# Mutating a nanobody against DNA polymerase III subunit gamma and tau

The target was a sequence from the gamma and tau subunit of Burkholderiaceae DNA polymerase III, possibly a single domain. The binder was a 125-residue nanobody, numbered here sequentially rather than by an antibody scheme. Nothing was tested at the bench: all structures and changes in binding are computed predictions.

Target sequence: MPPLFTGEWPALAAQLPARGLAQQLAYQSELIEVAGRTLTVRVPLRQLADAATTDKLRQVLIEHFGGPVDLQVELGAVGTTAAAIAAEQAAQRQRAAEQAIADDPMMRTLIEEFGAQILPGTIRPVQ

Starting nanobody: QVQLVESGGGLVQAGGSLRLSCAASGRISPRGRMGWFRQAPGKEREFVAAIMLSSGVKYYADSVKGRFTISRDNAKNTVYLQMNSLKPEDTAVYYCAARSSSEGTQVDFGEPAYWGQGTQVTVSS

Computed backbone of the complex, before any changes:
């Protein structure tokens, strides 16, 4: 019986319809092992590894794969997770928005000729 | 080019253990994988275990779950298969296999790009 899942865990975790702590377990975990229909993931936070949270994510995975899934959760340092990827993408979008505003000819005119300032996290001139 | 050299096969009694090694000559892509297949007489070659070289994610066939452990030593460019609680059904030629890329989202363990020559494992009852 081949492994149930052989793709990228961060991508799968981002697609799952999990909510609350089960979503956090999926988002903050790293896949360690797949043996048949058993997935083992690692999380850095003990509160994500409890049985209730594990059972909720396991049920989401059962629905996703259309059959039995066993989910094992261990504690430990993690590498690339869905949460880390989402945070980097959000940071990149923020930097791009800030650069686009800084490069805006109207905004540059306001700054250069009228002394306007851009407050961090805003798009309007400062008083 | 990549060459794969297996070692560690032999004859062992049921319940015993063996450790297979596969040394790779040459570089396999960081997104590549190395693993093991086996073929018993008169049967199709079947997937046993694999490891993703960059992430370390391990994959096992259900038939060896809990008995076999795959591992790697990146410094030696070597992958190991620790086989415990061996059964007569594990008797086969074991092939090291590698794939240098995993384009797309699915890993195809049925058509590796590189194969070793195989090592015989015989488990007596």
């Amino acid at each position: 019986m081949p492994p149930l899942f052989t793709g990228e865990w961060p991508a799968l975790a981002a697609q799952l319809p999990a909510r609350g702590l089960a979503q956090q377990l999926a988002y903050q975990s790293e896949l360690i092992e797949v043996a048949g229909r058993t997935l083992t993931v690692r999380v850095p936070l003990r509160q994500l590894a409890d049985a209730a949270t594990t059972d909720k994510l396991r049920q989401v995975l059962i629905e996703h794969f259309g059959g039995p899934v066993d989910l094992q959760v261990e504690l430990g340092a993690v590498g690339t997770t869905a949460a880390a990827i989402a945070a980097e993408q959000a940071a990149q979008r923020q930097r791009a928005a800030e650069q686009a505003i800084a490069d805006d000819p109207m905004m540059r005119t306001l700054i250069e000729e009228f002394g306007a300032q851009i407050l961090p996290g805003t798009i309007r001139p400062v008083q | 080019q990549v060459q794969l050299v297996e070692s560690g096969g032999g004859l062992v009694q049921a319940g015993g253990s063996l450790r297979l090694s596969c040394a790779a000559s040459g570089r396999i892509s960081p997104r590549g994988r190395m693993g093991w297949f086996r073929q018993a007489p008169g049967k199709e070659r079947e997937f046993v275990a694999a490891i993703m070289l960059s992430s370390g994610v391990k994959y096992y066939a259900d038939s060896v779950k809990g008995r076999f452990t795959i591992s790697r030593d990146n410094a030696k460019n070597t992958v190991y298969l620790q086989m415990n609680s061996l059964k007569p059904e594990d008797t086969a030629v074991y092939y090291c296999a590698a794939r240098s890329s995993s384009e797309g989202t699915q890993v195809d363990f049925g058509e590796p790009a590189y194969w070793g020559q195989g090592t015989q494992v015989t488990v007596s009852s």

The starting design lay along a target strand and the neighbouring N-terminal loop. The backbone of binder K58, in CDR2, hydrogen-bonded to that of target I32 and V34, and framework Y60 continued the pairing with V34 and G36. Binder V57 rested on target L31, Y60 on target E33 and A35, and Y59 on target P3, T6 and V34.

From the framework, F47 touched target P3, D62 met target M1, and K65 lay against target A35 while hydrogen-bonding to T38. From CDR3, V107 and F109 covered target T6. This design was the first lead, and every mutation below was made in the nanobody.

## 1. V107T

V107T, in CDR3, left predicted binding essentially unchanged. Valine had rested on target T6, whereas the similarly shaped but more polar threonine lay against target L4. Binder R33 also gained a hydrogen bond to the target T6 backbone. The rearrangement brought no clear advantage, so valine stayed.

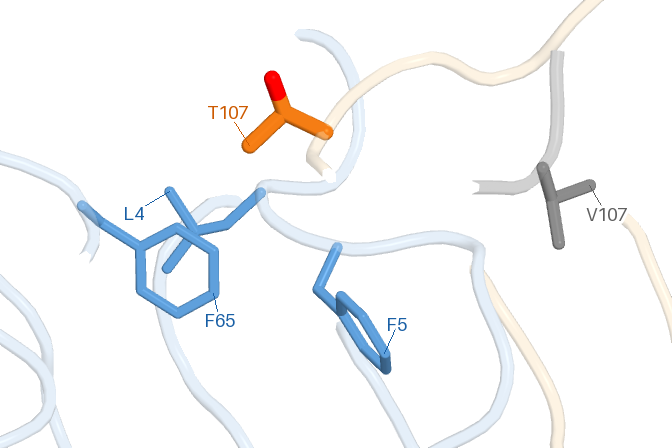
V107T near target L4, F5 and F65, with the old binder laid onto the new pose; in close-ups the old side chain is gray, the new one orange and the target blue. Dashes in these pictures mark polar contacts in a single prediction; the text counts only contacts that most of the models share.

## 2. Y59K, T105G and V107D

Combining Y59K, T105G and V107D gave a far poorer predicted binder, which could not be placed reliably on the target. Y59 had covered target P3, T6 and V34, V107 had touched T6, and T105 had only grazed target E8. Putting charges at largely nonpolar contacts may have been costly, but the mutations could not be judged separately.

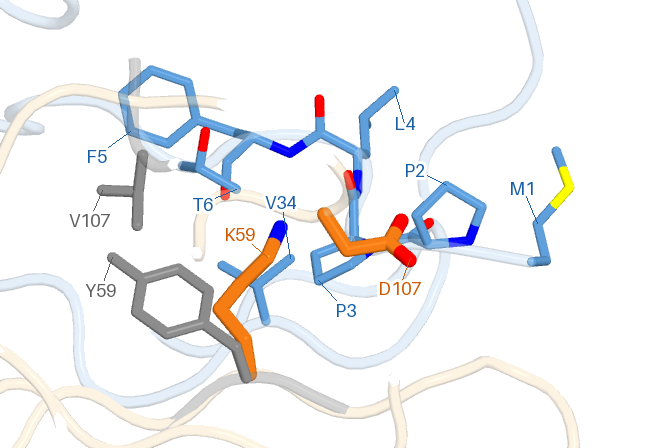
Y59K and V107D laid onto the earlier pose, beside target residues M1 to T6 and V34.

## 3. K58P, T105I and Q106Y

With K58P, T105I and Q106Y, predicted binding was much weaker and the binding mode became uncertain. The CDR3 residues T105 and Q106 had only skimmed the target's N-terminal loop, while K58 had paired with the target strand. Proline lacks a backbone NH, which made it a natural suspect, although this mutant did not isolate it.

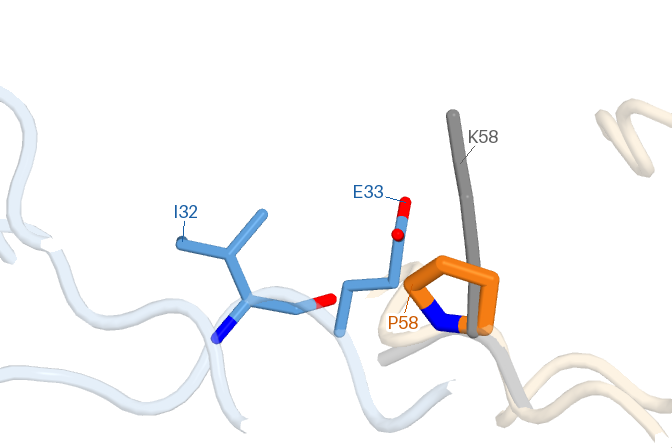
K58P laid onto the earlier pose, next to target I32 and E33.

## 4. Y59W

Y59W, in CDR2, improved predicted binding. Tryptophan kept tyrosine's contacts with target P3, T6 and V34 and added a hydrogen bond to the target F5 backbone. An indole offers a broad nonpolar face and an NH donor, which probably suited a patch mixing nonpolar side chains with exposed backbone.

Elsewhere, binder R33 gained a hydrogen bond to the target T6 backbone, and binder G104 formed a backbone hydrogen bond with target E8. This mutant became the current lead.

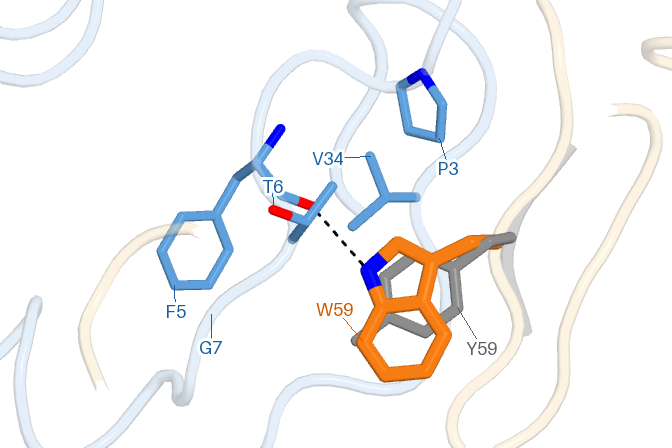
Y59W among target P3, F5, T6, G7 and V34.

## 5. W59L

Predicted binding was reduced by W59L. Leucine still reached target P3, T6 and V34, but its side chain could not hydrogen-bond to F5. Binder R33 and M52 made new contacts with target T6, while binder F109 left it and binder R31 lost a salt bridge to target E8. Hydrophobicity alone was apparently no substitute for the indole, and W59 was retained.

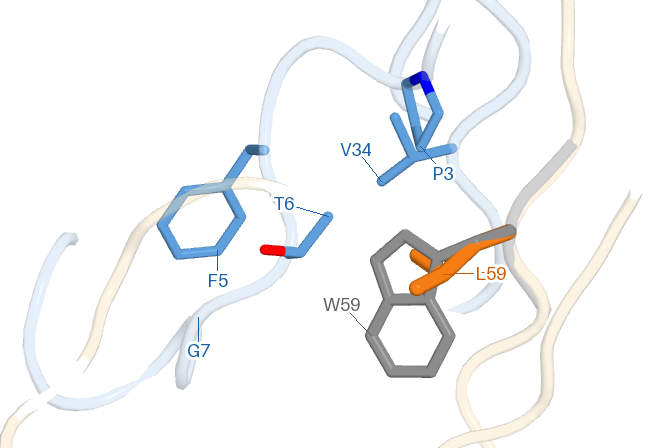
W59L with target P3, F5, T6, G7 and V34.

## 6. R33N

R33N, in CDR1, made a poorer predicted binder than the current lead. Arginine had hydrogen-bonded to the target T6 backbone, but the much shorter asparagine made no lasting contact. Binder V107 gained a backbone hydrogen bond to T6, while binder G104 lost its bond to target E8 and binder D62 no longer rested on target M1. The position seemed to need reach, so arginine stayed.

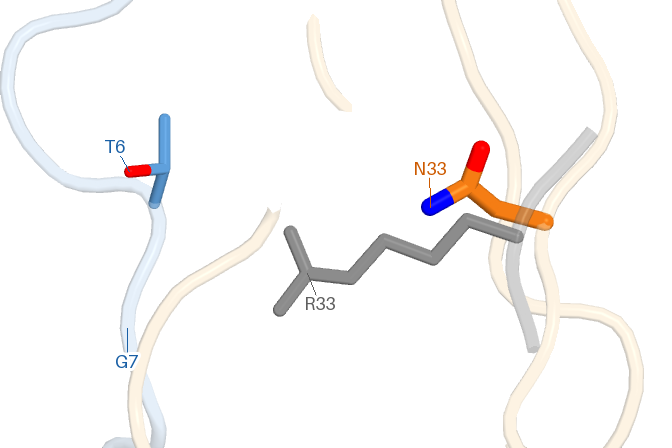
R33N beside target T6 and G7.

## 7. R33Q

Predicted binding was also weaker with R33Q. Glutamine is longer than asparagine, yet it too failed to engage the target consistently, and the bond from binder G104 to target E8 again disappeared. Together, these mutants suggested that a neutral amide could not replace arginine's long, positively charged side chain. The current lead stood.

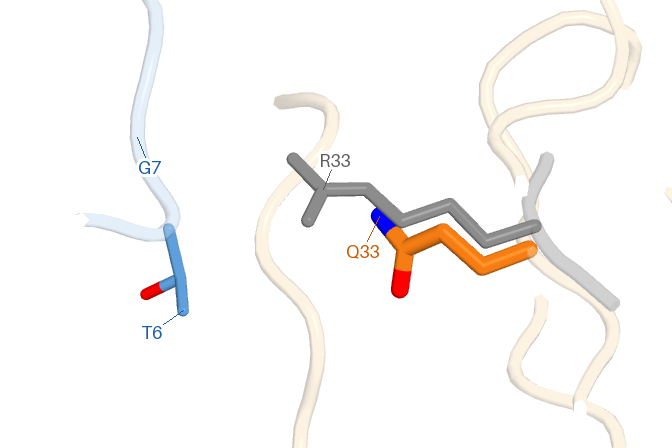
R33Q beside target T6 and G7.

## 8. V57T and Q106F

The pair V57T and Q106F produced a better predicted binder. Threonine preserved valine's contact with target L31 and added a hydrogen bond to its backbone. Q106 had been bonded to the target L4 backbone, whereas F106 found no regular partner. Binder R31 and G104 also lost their links to target E8, and binder F109 left target T6.

With these losses, the contacts did not readily explain the gain, and neither mutation could claim it alone. Both joined W59 in the current lead.

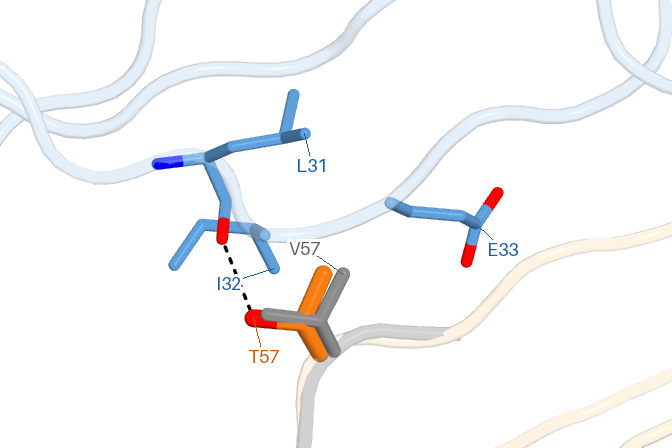
V57T against target L31, I32 and E33.

## 9. R33H and W59R

R33H together with W59R reduced predicted binding sharply, leaving no dependable model of the complex. The lead's R33 and W59 had bonded to the target backbone at T6 and F5, respectively. Histidine probably lacked the reach, and arginine put a charge where the indole had covered target P3 and V34. Either could have contributed, and neither was kept.

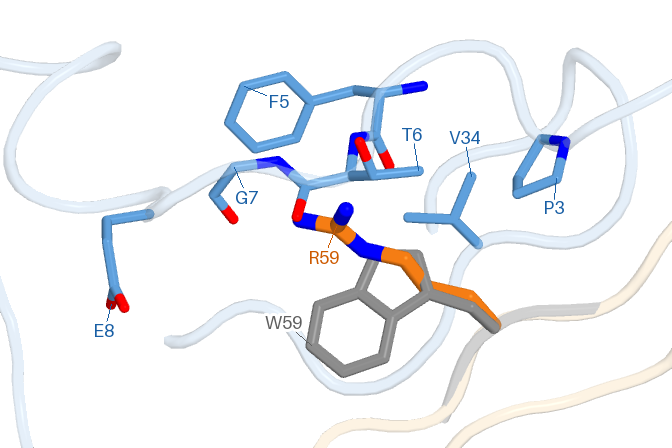
W59R laid onto the earlier pose, with target P3, F5, T6, G7, E8 and V34.

## 10. S55Q and T57S

Predicted binding became weaker when S55Q was combined with T57S. Binder S55 had scarcely reached target E30, and glutamine instead hydrogen-bonded to target T80. S57 kept the bond to the target L31 backbone but, lacking threonine's methyl group, lost the nonpolar contact with that residue. Binder R31 regained its salt bridge to target E8. Added polar contacts thus did not guarantee a gain, and the cause could not be assigned to either mutation. Both were dropped.

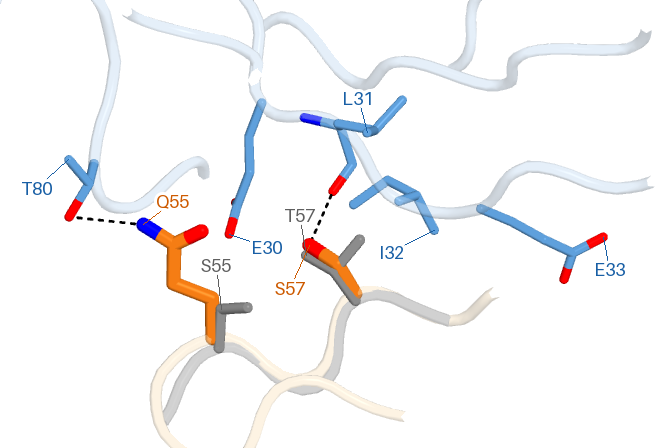
T57S and S55Q near target E30, L31, I32, E33 and T80.

## 11. K58P

On its own, K58P made a much poorer predicted binder, with no trustworthy placement on the target. Lysine's backbone had paired with target I32 and V34. Proline removes the NH donor and restricts the backbone's shape, so it most likely disrupted that pairing. This mutation could therefore have been enough to account for mutant 3, though the background differed. The current lead kept K58.

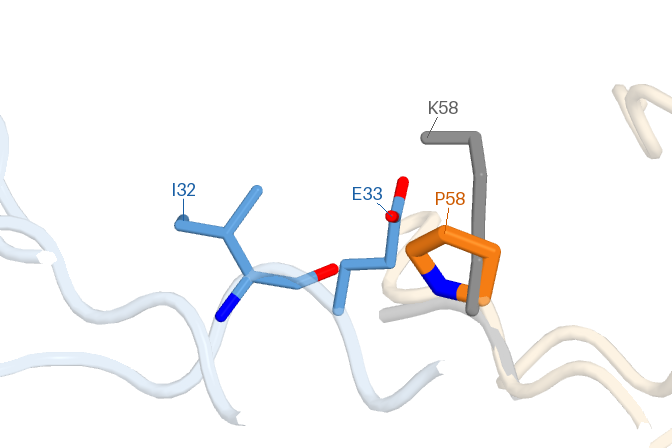
K58P alone, laid onto the earlier pose beside target I32 and E33.

## 12. R33K, T57D and V107K

R33K, T57D and V107K together weakened predicted binding greatly, and the pose was left unresolved. In the current lead, R33 bonded to the target T6 backbone, T57 met target L31, and V107 lay on target P3 and T6. The mutant introduced charges at the latter two positions, so it could not show whether lysine alone can replace R33. It was discarded.

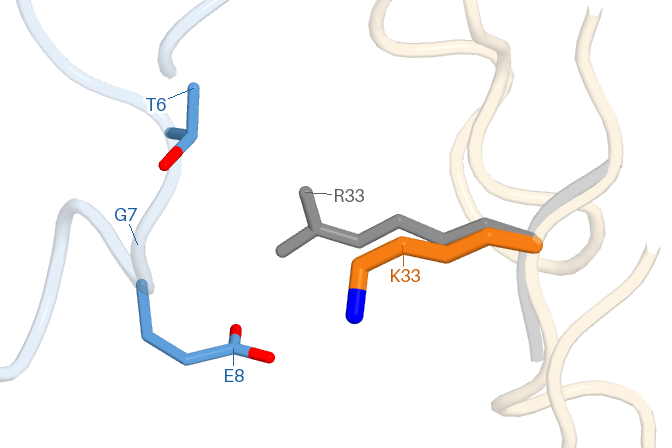
R33K laid onto the earlier pose, near target T6, G7 and E8.

## 13. M52R, K58R and S102R

Predicted binding was stronger with M52R, K58R and S102R. In CDR2, M52 had only brushed target E8, but R52 formed a salt bridge with it. R58 preserved the backbone pairing with target I32 and V34 and added a salt bridge to target E33. In CDR3, R102 remained as marginal to target E8 as serine had been.

Matching long, basic side chains to the target's glutamates was a plausible explanation, although no arginine was tested individually. All three were carried into the current lead.

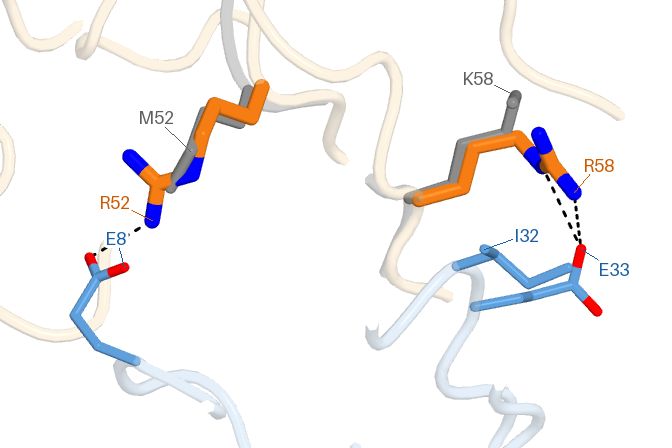
K58R and M52R with target E8, I32 and E33.

## 14. R33T and S55Y

A large drop in predicted binding followed R33T with S55Y. In the current lead, binder R33 both bonded to the target T6 backbone and formed a salt bridge with E8; threonine maintained neither. Y55 leaned on target T80, where serine had only grazed target E30.

The strand contacts also thinned: binder T57 left target I32, and binder Y60 lost target A35 and its bond to G36, although binder D62 gained one to G36. The result fitted the earlier R33 substitutions, but S55Y may have shared the cost. Neither was kept.

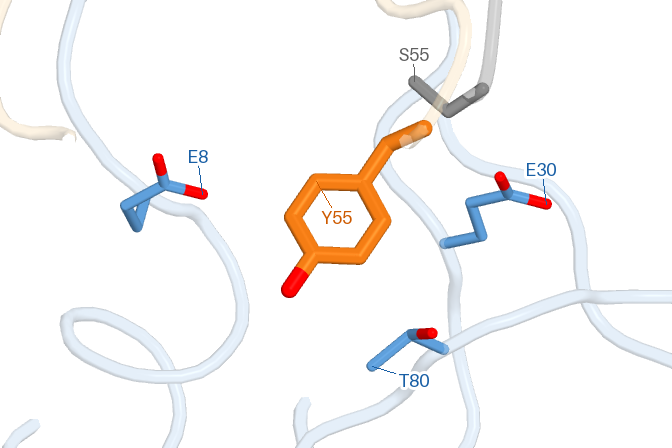
S55Y with target E8, E30 and T80.

## 15. T57A

T57A made no appreciable difference to predicted binding. Threonine had touched target L31 and I32 and hydrogen-bonded to the L31 backbone; alanine kept only the I32 contact. The hydroxyl therefore seemed dispensable in this background, a reason for caution in crediting it with the gain in mutant 8. The current lead retained T57.

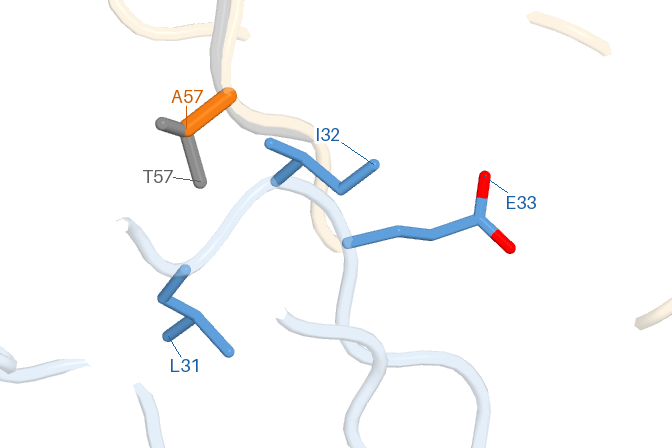
T57A against target L31, I32 and E33.

## 16. W59Y and T105I

The mutant carrying W59Y and T105I was a far poorer predicted binder. Tyrosine still covered target P3, T6 and V34 but lost the hydrogen bond to F5. Position 105 remained at the fringe of target T6. Binder V107 lost its contacts with target P3 and T6, while binder R52 gained bonds to the target backbone at T6 and G7. The direction agreed with mutant 4, though T105I may have added to the loss. The current lead was left as it was.

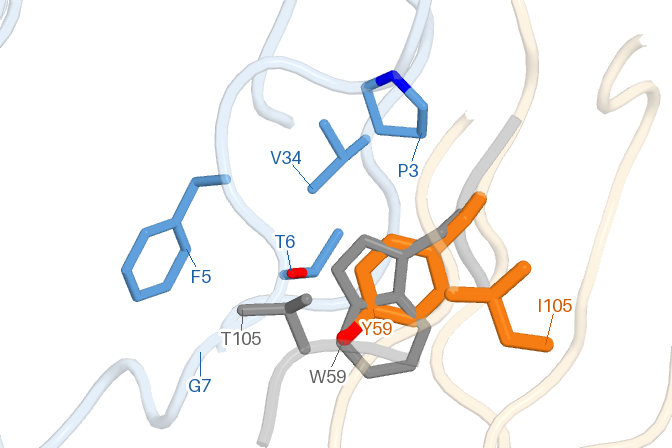
W59Y and T105I with target P3, F5, T6, G7 and V34.

## 17. G56D and T57E

G56D with T57E left predicted binding much weaker, and no convincing pose emerged. Binder G56 had been just within reach of target I32, and T57 had lain against target L31 and I32. The new carboxylates may have been repelled by nearby target E30 and E33, or glycine's flexibility may have been needed. These possibilities were not separated, and both mutations were rejected.

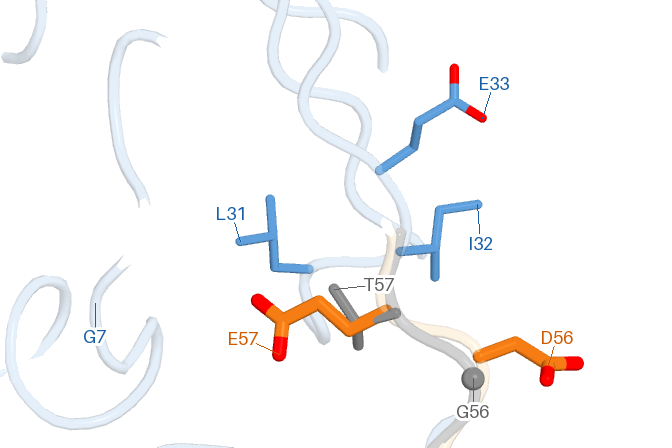
T57E and G56D laid onto the earlier pose, near target G7, L31, I32 and E33.

## The final design and what the target favors

The best design overall was mutant 13, which carried M52R, V57T, K58R, Y59W, S102R and Q106F. It was a far better predicted binder than the starting nanobody, and its interface was modelled with confidence.

Final nanobody: QVQLVESGGGLVQAGGSLRLSCAASGRISPRGRMGWFRQAPGKEREFVAAIRLSSGTRWYADSVKGRFTISRDNAKNTVYLQMNSLKPEDTAVYYCAARSSREGTFVDFGEPAYWGQGTQVTVSS

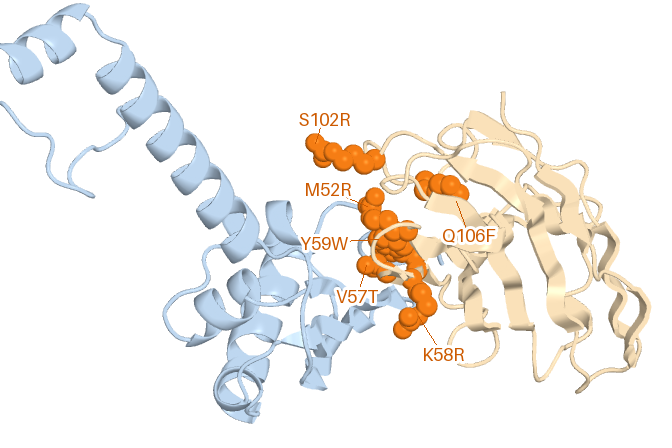
The whole final complex, with the target pale blue, the binder pale orange and side chains that differ from the start as orange spheres.

The predictions favored a binder that paired its backbone with the target from I32 to G36, through positions 58 and 60. At binder position 59 they favored tryptophan, covering target P3, T6 and V34 while bonding to the F5 backbone. Arginine was preferred at binder position 33, reaching target T6 and E8. Arginines at 52 and 58 matched target E8 and E33, though they were favored only as a group with R102.

Small, uncharged side chains suited binder positions 57 (threonine or alanine) and 107 (valine or threonine). Framework F47, Y60, D62 and K65 also supported the interface but were never varied.

The clearest things to avoid were proline at binder position 58, neutral amides at 33 and a smaller aliphatic side chain at 59. Acidic residues at 56 and 57, and charges at 59 or 107, appeared only in combined mutants, but each of those was a much poorer predicted binder.